Client: An arginine sits on a loop between the helices of this site, in the 5'-3' exonuclease domain of Shewanella amazonensis flap endonuclease Xni. My binder is an antibody Fv.

Target: ERHQLLDYIALCGDSGNKIPGIPGIGPKSASELLRTYRSLANLYHSLGTLGSRQANKLREGRDMARLSYKLAKLQTELPLHLKLSDLRVN

Starting antibody: VH: QVQLVQSGAEVKKPGASVKVSCKASGYTFTLYEINWMRQAPGQGLEWMGWIDAGDGSTTYADKFQGRVTFTLDTSISTAYMELSRLRSDDTAVYYCARPDSPAFTILSPYWGQGTLVTVSS VL: DVVMTQSPLSLPVTLGQPASISCRSSQSVEAEFDQYFLHWYLQKPGQSPQLLIYLLSNRASGVPDRFSGSGSGTDFTLKISRVEAEDVGVYYCMQSLQLPRTFGQGTKLEIK

Predicted complex (target, then binder):
């Protein structure tokens, strides 16, 4: 599940954390892709099994998916550190 | 309830051919590939290749290229593996397997029960 | 071909003790997005292989949490935190990044 959370955010982004995702891939599409392909790595390994329009979106958005994945991964690490240090902010 | 039921054990002489069947049930046969593996007695597993049940396209491991043929009969949801010019070192249990999903084919959780093929003079 | 090398090939273990099986690949089996196309199968006596761990560290459905997979680079490990009698069998690592898909030689786990 943790593996799929980062994959999901890499596809559709997370506006609350300013993570862009792939233009044209929304939450519903991201969920359907991950339900079918089970992981982002397998999705890109299997681009030939997709319709050409969707495959082109993923191909063109590959660098953005990589960036969004890295940003999402950093966010999961950063909130843990901030929770420990920011308990008194409220 | 995905099931793969294979044909029974076979005894063959060197130089002959063997054809193992793998009958699928519990899913839409034409959406998935069928992988073939074998396991010689006391040895590990060896991937032989796959066939896409949707379009009949095949990929064979180089070791078996020219001796193995995968075919289908989609009307009875059955895949076949035929191995020709048998040698004694082809004695093995042969398995068919189906991937997790049509798009997640990098692993195979569903296996047939295996078919022992014995090649002896 | 990617050669998968397991050690040990024979692993006698006392019930209730941990077990660890190594698998090394001759080439990278890492895809994008921090994923290794590295899997583990268990073949119990008289049975077909069953999927145990997929994509390095994910347990297949029904697999107890005493099984865990890990690794990096070309070195991978399957761990069983406390061996039970039903864990007896041959364990195989398998890579599916490159064709042909290849298995390790197998590690036979036995209760001593």
């Amino acid at each position: 599940e943790r593996h799929q959370l980062l994959d999901y955010i890499a596809l559709c982004g997370d506006s609350g954390n300013k993570i862009p995702g792939i233009p044209g891939i929304g939450p519903k599409s991201a969920s359907e892709l991950l339900r079918t392909y089970r992981s982002l790595a397998n999705l890109y390994h299997s681009l030939g099994t997709l319709g050409s329009r969707q495959a082109n979106k993923l191909r063109e958005g590959r660098d953005m998916a990589r960036l969004s994945y890295k940003l999402a991964k950093l966010q999961t690490e950063l909130p843990l550190h901030l929770k420990l240090s920011d308990l008194r902010v409220n | 309830q995905v099931q793969l039921v294979q044909s029974g054990a076979e005894v063959k002489k060197p130089g002959a051919s063997v054809k193992v069947s793998c009958k699928a049930s519990g899913y839409t046969f034409t959406l998935y590939e069928i992988n073939w593996m074998r396991q010689a007695p006391g040895q590990g597993l060896e991937w032989m290749g796959w066939i896409d049940a949707g379009d009949g396209s095949t990929t064979y491991a180089d070791k078996f290229q020219g001796r193995v043929t995968f075919t289908l009969d989609t009307s009875i949801s059955t895949a076949y593996m035929e191995l020709s010019r048998l040698r004694s070192d082809d004695t093995a249990v042969y398995y068919c397997a189906r991937p997790d999903s049509p798009a997640f084919t990098i692993l195979s959780p569903y296996w047939g029960q295996g078919t022992l093929v014995t090649v002896s003079s | 071909d990617v050669v998968m090398t397991q050690s040990p090939l024979s692993l006698p273990v006392t019930l209730g003790q941990p077990a660890s099986i190594s698998c090394r690949s001759s080439q990278s089996v890492e895809a994008e997005f921090d994923q290794y196309f590295l899997h583990w199968y268990l073949q119990k006596p008289g049975q077909s292989p069953q999927l145990l761990i997929y994509l390095l560290s994910n347990r297949a459905s029904g697999v107890p949490d005493r099984f865990s997979g890990s690794g990096s680079g070309t070195d991978f490990t399957l761990k069983i935190s406390r061996v039970e009698a039903e864990d007896v069998g041959v364990y195989y690592c398998m890579q599916s990044l490159q064709l042909p898909r290849t298995f390790g030689q197998g590690t036979k786990l036995e209760i001593k």

How do they meet?

Consultant: The structures and every shift in binding are predictions, not measurements. Numbering runs sequentially along each chain; antibody residues are marked heavy or light, and the rest are the target's.

Your arginine, Arg38, forms a salt bridge with heavy Asp100 in CDR-H3. Heavy Phe104 lies against Arg38 and Asn42, and heavy Ala103 against Thr36 and Tyr37. In CDR-L1, light Phe33 nestles among Leu40, Tyr44, Ala65, Arg66 and Tyr69, while light Glu32 pairs with Arg62 and Arg66, and light Asp34 with Lys73.

Client: What does heavy F104M + light Q35T do?

Consultant: Computed binding goes up sharply, making this the current lead. Heavy Met104 keeps the ring's partners and adds Tyr37, perhaps because a flexible chain fits more closely. Light Thr35 stays against Ala41 but loses glutamine's hydrogen bond to Ser39. This trial cannot divide the credit.

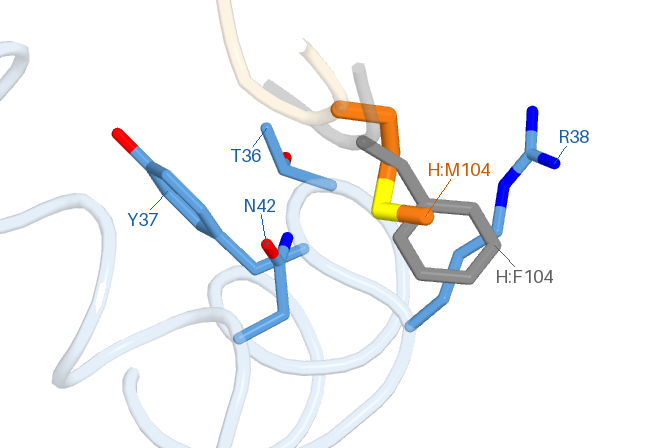
Heavy F104M beside Thr36, Tyr37, Arg38 and Asn42, with the old side chain gray, the new orange and target residues blue. Only one of the repeated predictions is pictured each time, with dashes for its possible hydrogen bonds; some don't hold up in repeat predictions, and the text doesn't count them.

Client: And heavy G54K + light Q98H?

Consultant: It ranks worse, so the current lead stays. Neither position, in CDR-H2 and CDR-L3, steadily touches the target before or after. Heavy Met104 loses Tyr37 while contacts form elsewhere, so any effect seems indirect.

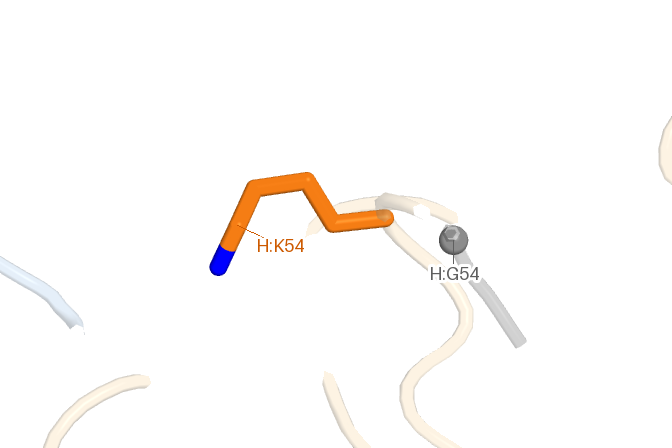
Heavy G54K, with no target residue close enough to draw.

Client: What about heavy I106T + light F37Q?

Consultant: That ranks far worse. Light Phe37 rests on Ala41 and His45, and heavy Ile106 grazes Asn42 and His45. Polar replacements may strip nonpolar cover from that helix, but the mutant's placement is too uncertain to describe its contacts.

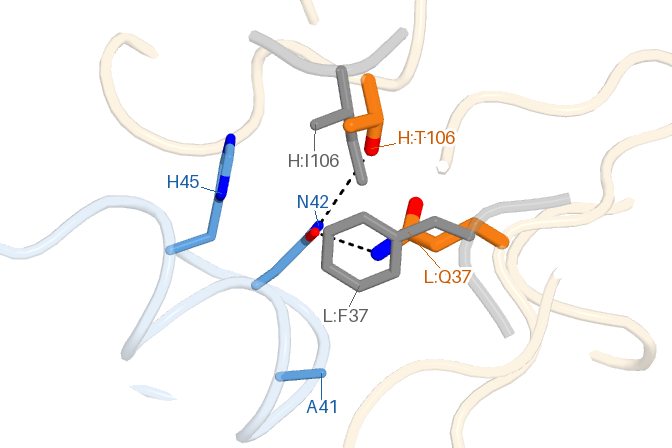
Light F37Q + heavy I106T near Ala41, Asn42 and His45.

Client: How does heavy D100W + light N58K fare?

Consultant: Computed binding goes down. Heavy Trp100 leans on Arg38 but cannot form the salt bridge, a plausible cost. In CDR-L2, light Lys58 also loses asparagine's faint touch on His3.

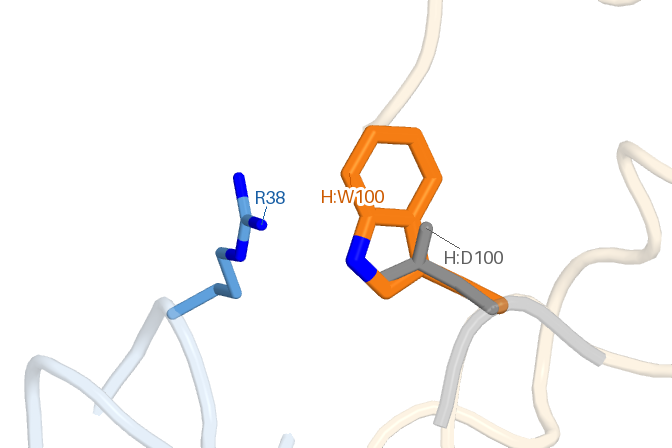
Heavy D100W beside Arg38.

Client: And heavy M104Q + light N58L?

Consultant: The pair is predicted to destabilize the complex. Heavy Gln104 leaves Tyr37 and Arg38 and only skims Asn42, Ser46 and Thr49, while heavy Ala103 loses its backbone hydrogen bond to Asn42. Light Leu58 settles against His3. A polar amide may suit methionine's niche poorly, though neither mutation is isolated.

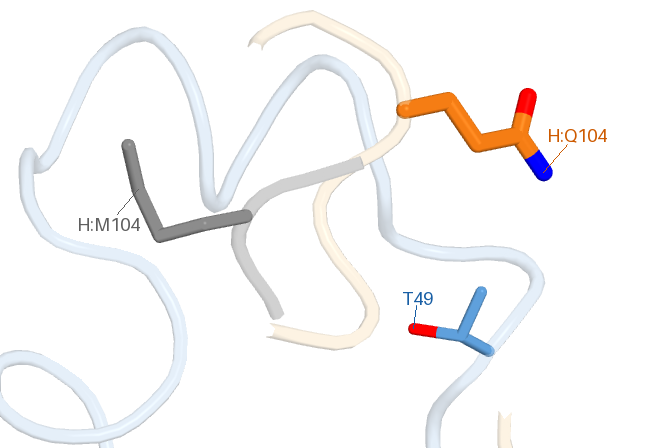
Heavy M104Q near Thr49, with the old binder laid onto the new pose.

Client: What about heavy D100E alone?

Consultant: It ranks slightly better and joins the current lead. The Arg38 salt bridge persists, and light Tyr54 gains a hydrogen bond to that arginine. Glutamate's extra methylene may let the charges pair more comfortably.

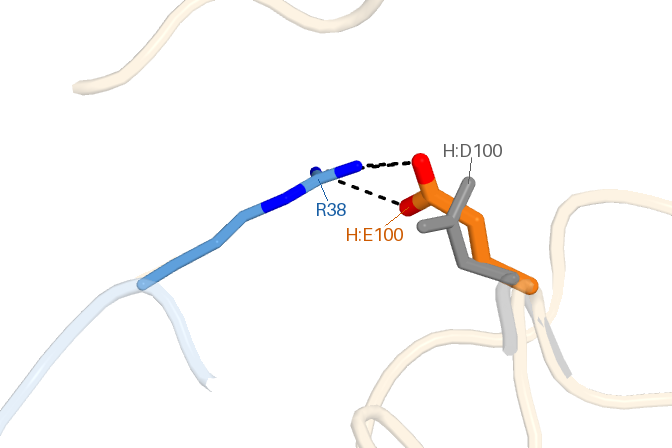
Heavy D100E beside Arg38.

Client: And light R101E?

Consultant: Computed binding is essentially unchanged, and the mutation is left behind. This CDR-L3 position has no lasting target contact with either charge, which may explain the indifference.

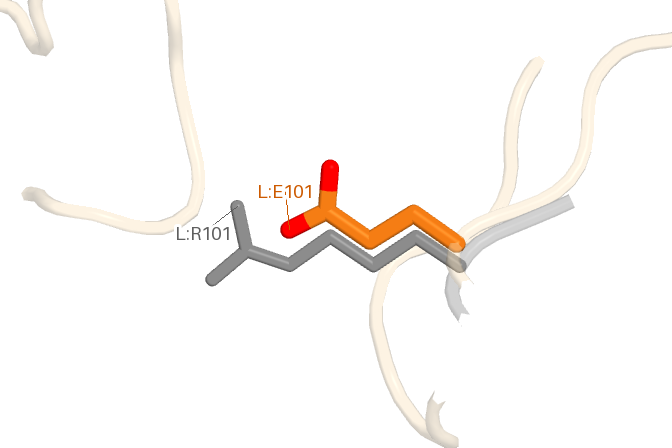
Light R101E, with no target residue in drawing range.

Client: What happens with the reversion heavy M104F?

Consultant: Computed binding falls. In the current lead methionine lies against Tyr37 and Arg38, whereas phenylalanine meets Arg38 and Asn42, and light Tyr54 lets go of Arg38. This single mutation shows a predicted preference for methionine, plausibly because it bends where a ring cannot.

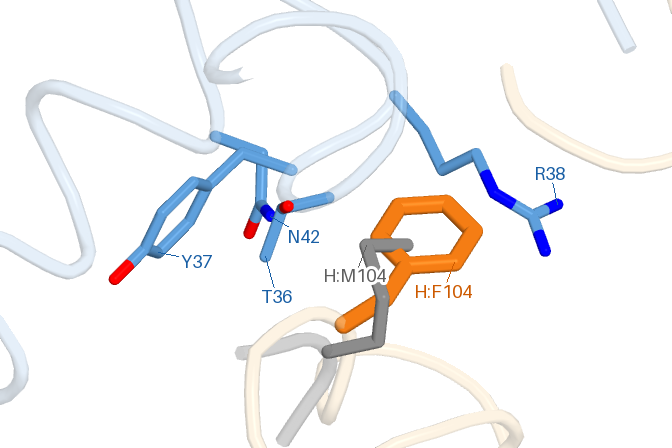
Heavy M104F among Thr36, Tyr37, Arg38 and Asn42.

Client: How about heavy Y32H + light T35E?

Consultant: It ranks about the same, so neither is kept. Light Glu35 retains Ala41 and adds a hydrogen bond to Ser39, but light Phe33 loses Ala41, possibly offsetting that. Heavy position 32, in CDR-H1, makes no steady contact either way.

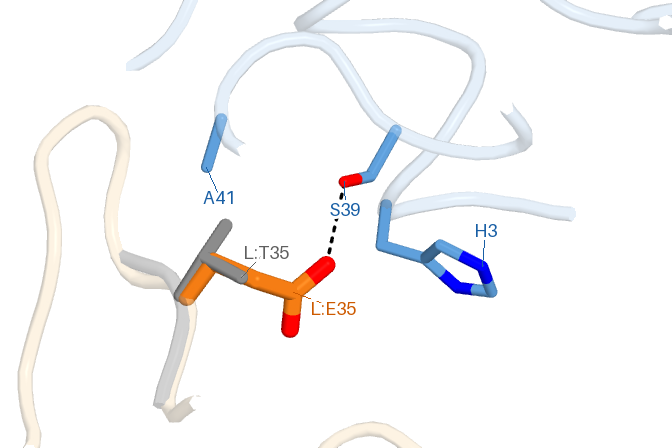
Light T35E near His3, Ser39 and Ala41.

Client: And heavy E100D + heavy M104F?

Consultant: Together they rank worse. The shorter acid still bridges to Arg38, but the ring trades Tyr37 for Asn42. This agrees with the trials of each position alone.

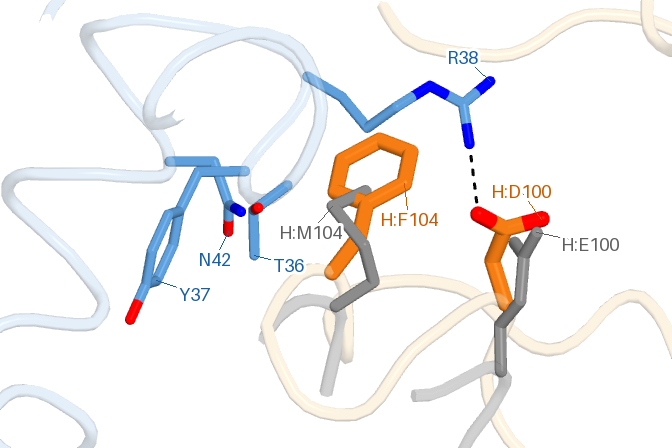
Heavy E100D + heavy M104F with Thr36, Tyr37, Arg38 and Asn42.

Client: What does heavy Y32H + heavy E33K do?

Consultant: It is predicted to stabilize the complex, and both mutations enter the current lead. Neither CDR-H1 position holds a target contact before or after. Heavy Ile106 now rests on Asn42, but the contacts do not really explain the gain. The charge reversal may matter, although it is not tested alone.

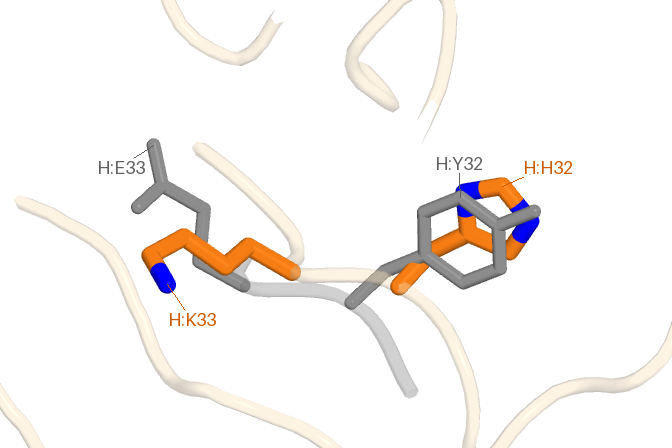
Heavy Y32H + heavy E33K, with no target residue near enough to show.

Client: And heavy E100D + heavy M104F on this background?

Consultant: Computed binding drops again. The salt bridge survives, but heavy position 104 loses Tyr37 and heavy Ile106 slips off Asn42. The preference for glutamate with methionine carries over.

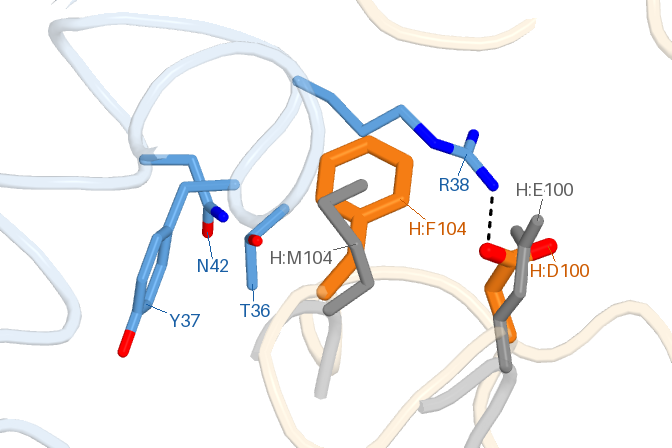
Heavy E100D + heavy M104F beside Thr36, Tyr37, Arg38 and Asn42.

Client: What about heavy L31D + light T35Q?

Consultant: This trial ranks worse. Light Gln35 spreads over His3, Ser39 and Ala41 but lacks the hydrogen bond that threonine now makes to His3, and light Phe33 loses Ala41. Heavy position 31 has no steady contact either way, yet its new charge could share the blame.

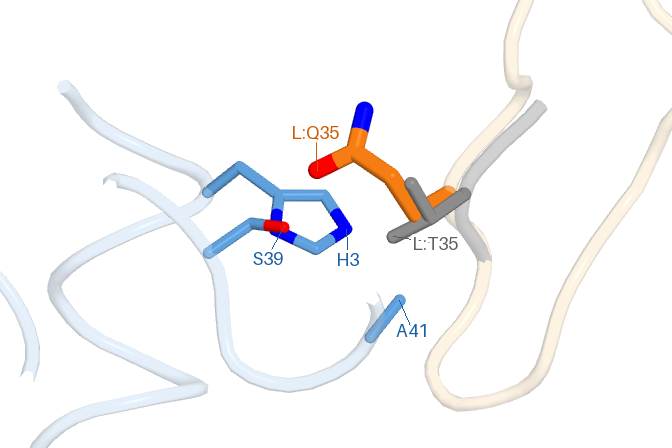
Light T35Q near His3, Ser39 and Ala41.

Client: And heavy A103G + heavy M104F?

Consultant: Computed binding goes down steeply. Heavy Gly103 keeps the backbone hydrogen bond to Asn42 but has no methyl to set against Thr36 and Tyr37, and heavy Phe104 also misses Tyr37. The fall exceeds that seen earlier for phenylalanine alone, suggesting that glycine costs packing or loosens the loop.

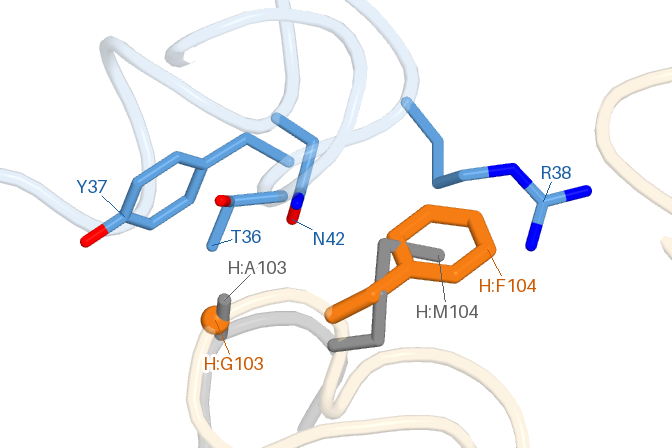
Heavy A103G + heavy M104F with Thr36, Tyr37, Arg38 and Asn42.

Client: How does heavy A103M + heavy L107W fare?

Consultant: It ranks far worse. Heavy Met103 keeps alanine's contacts and adds a backbone hydrogen bond to Ser46, while heavy Trp107 presses on Arg38, which leucine only brushes. However, heavy Ile106 shifts from Asn42 to His45 and light Phe33 loses Ala41, so the combined bulk may disturb the fit.

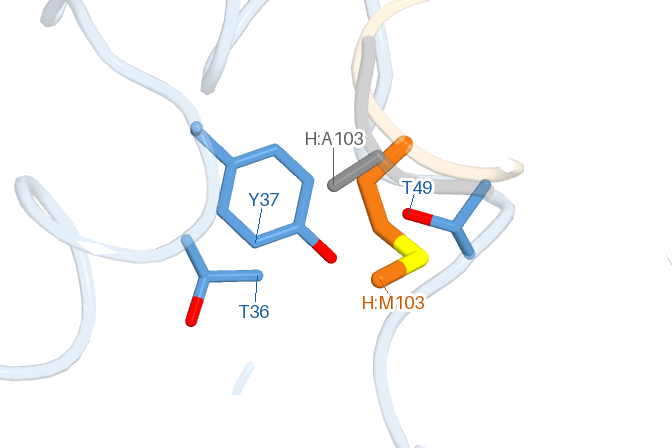
Heavy A103M near Thr36, Tyr37 and Thr49.

Client: And heavy A103F + light D34W?

Consultant: These are predicted to destabilize the complex greatly. Heavy Phe103 reaches on to Thr49, but heavy Met104 loses Tyr37. Light Trp34 lies against Tyr69 and Lys70, giving up aspartate's salt bridge to Lys73 and hydrogen bond to Tyr69. Crowding, lost polar pairing or both could be responsible.

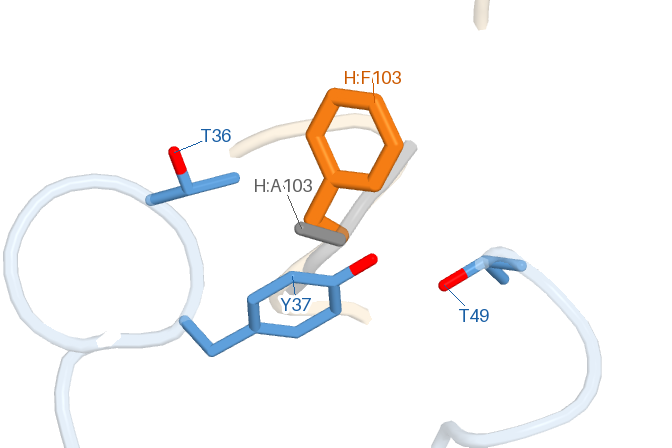
Heavy A103F near Thr36, Tyr37 and Thr49.

Client: What about light L97V?

Consultant: Computed binding holds about level, and the current lead stands. This CDR-L3 leucine only grazes His45, so losing that touch with valine apparently costs little.

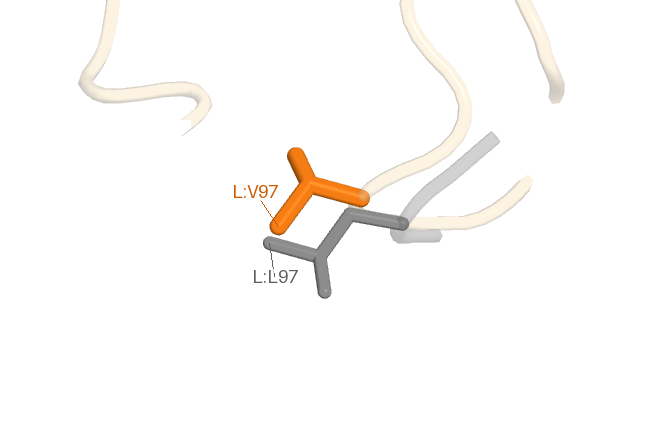
Light L97V, with no target residue close enough to draw.

Client: Which design is best overall?

Consultant: The one carrying heavy Y32H + E33K + D100E + F104M and light Q35T. It ranks far better than the start, and its interface is predicted with confidence.

Final antibody: VH: QVQLVQSGAEVKKPGASVKVSCKASGYTFTLHKINWMRQAPGQGLEWMGWIDAGDGSTTYADKFQGRVTFTLDTSISTAYMELSRLRSDDTAVYYCARPESPAMTILSPYWGQGTLVTVSS VL: DVVMTQSPLSLPVTLGQPASISCRSSQSVEAEFDTYFLHWYLQKPGQSPQLLIYLLSNRASGVPDRFSGSGSGTDFTLKISRVEAEDVGVYYCMQSLQLPRTFGQGTKLEIK

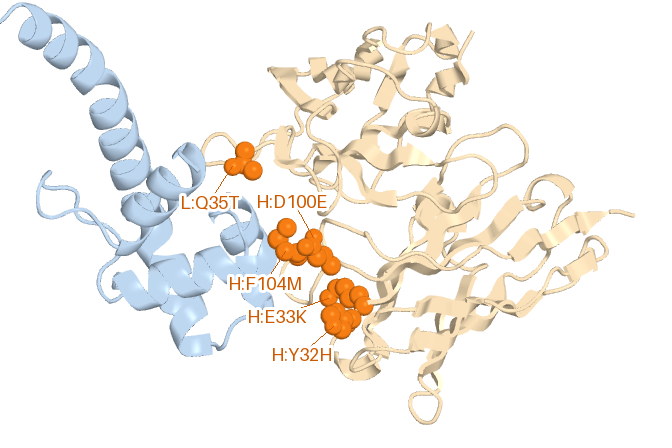
The final complex, target pale blue and binder pale orange, with side chains that differ from the start as orange spheres.

Client: So what does this target want from a binder?

Consultant: The predictions favor acids facing its basic residues, with closely fitted nonpolar groups between them. Around Arg38, that means an acid at heavy 100, glutamate by a small margin, a small alanine at heavy 103 and a flexible methionine at heavy 104 reaching Tyr37.

Along the helices, the favored design keeps light Glu32 and light Asp34 for salt bridges, aromatic light Phe33 in its pocket, compact light Thr35 on Ala41, and light Phe37 and heavy Ile106 as nonpolar cover. Light Glu32 and light Phe33 are never varied, so their case rests on contacts alone.

The predictions discourage phenylalanine at heavy 104. From paired mutations, and so less certainly, they also discourage glycine or bulk at heavy 103, polar replacements for the nonpolar contacts, and trading a salt bridge for tryptophan.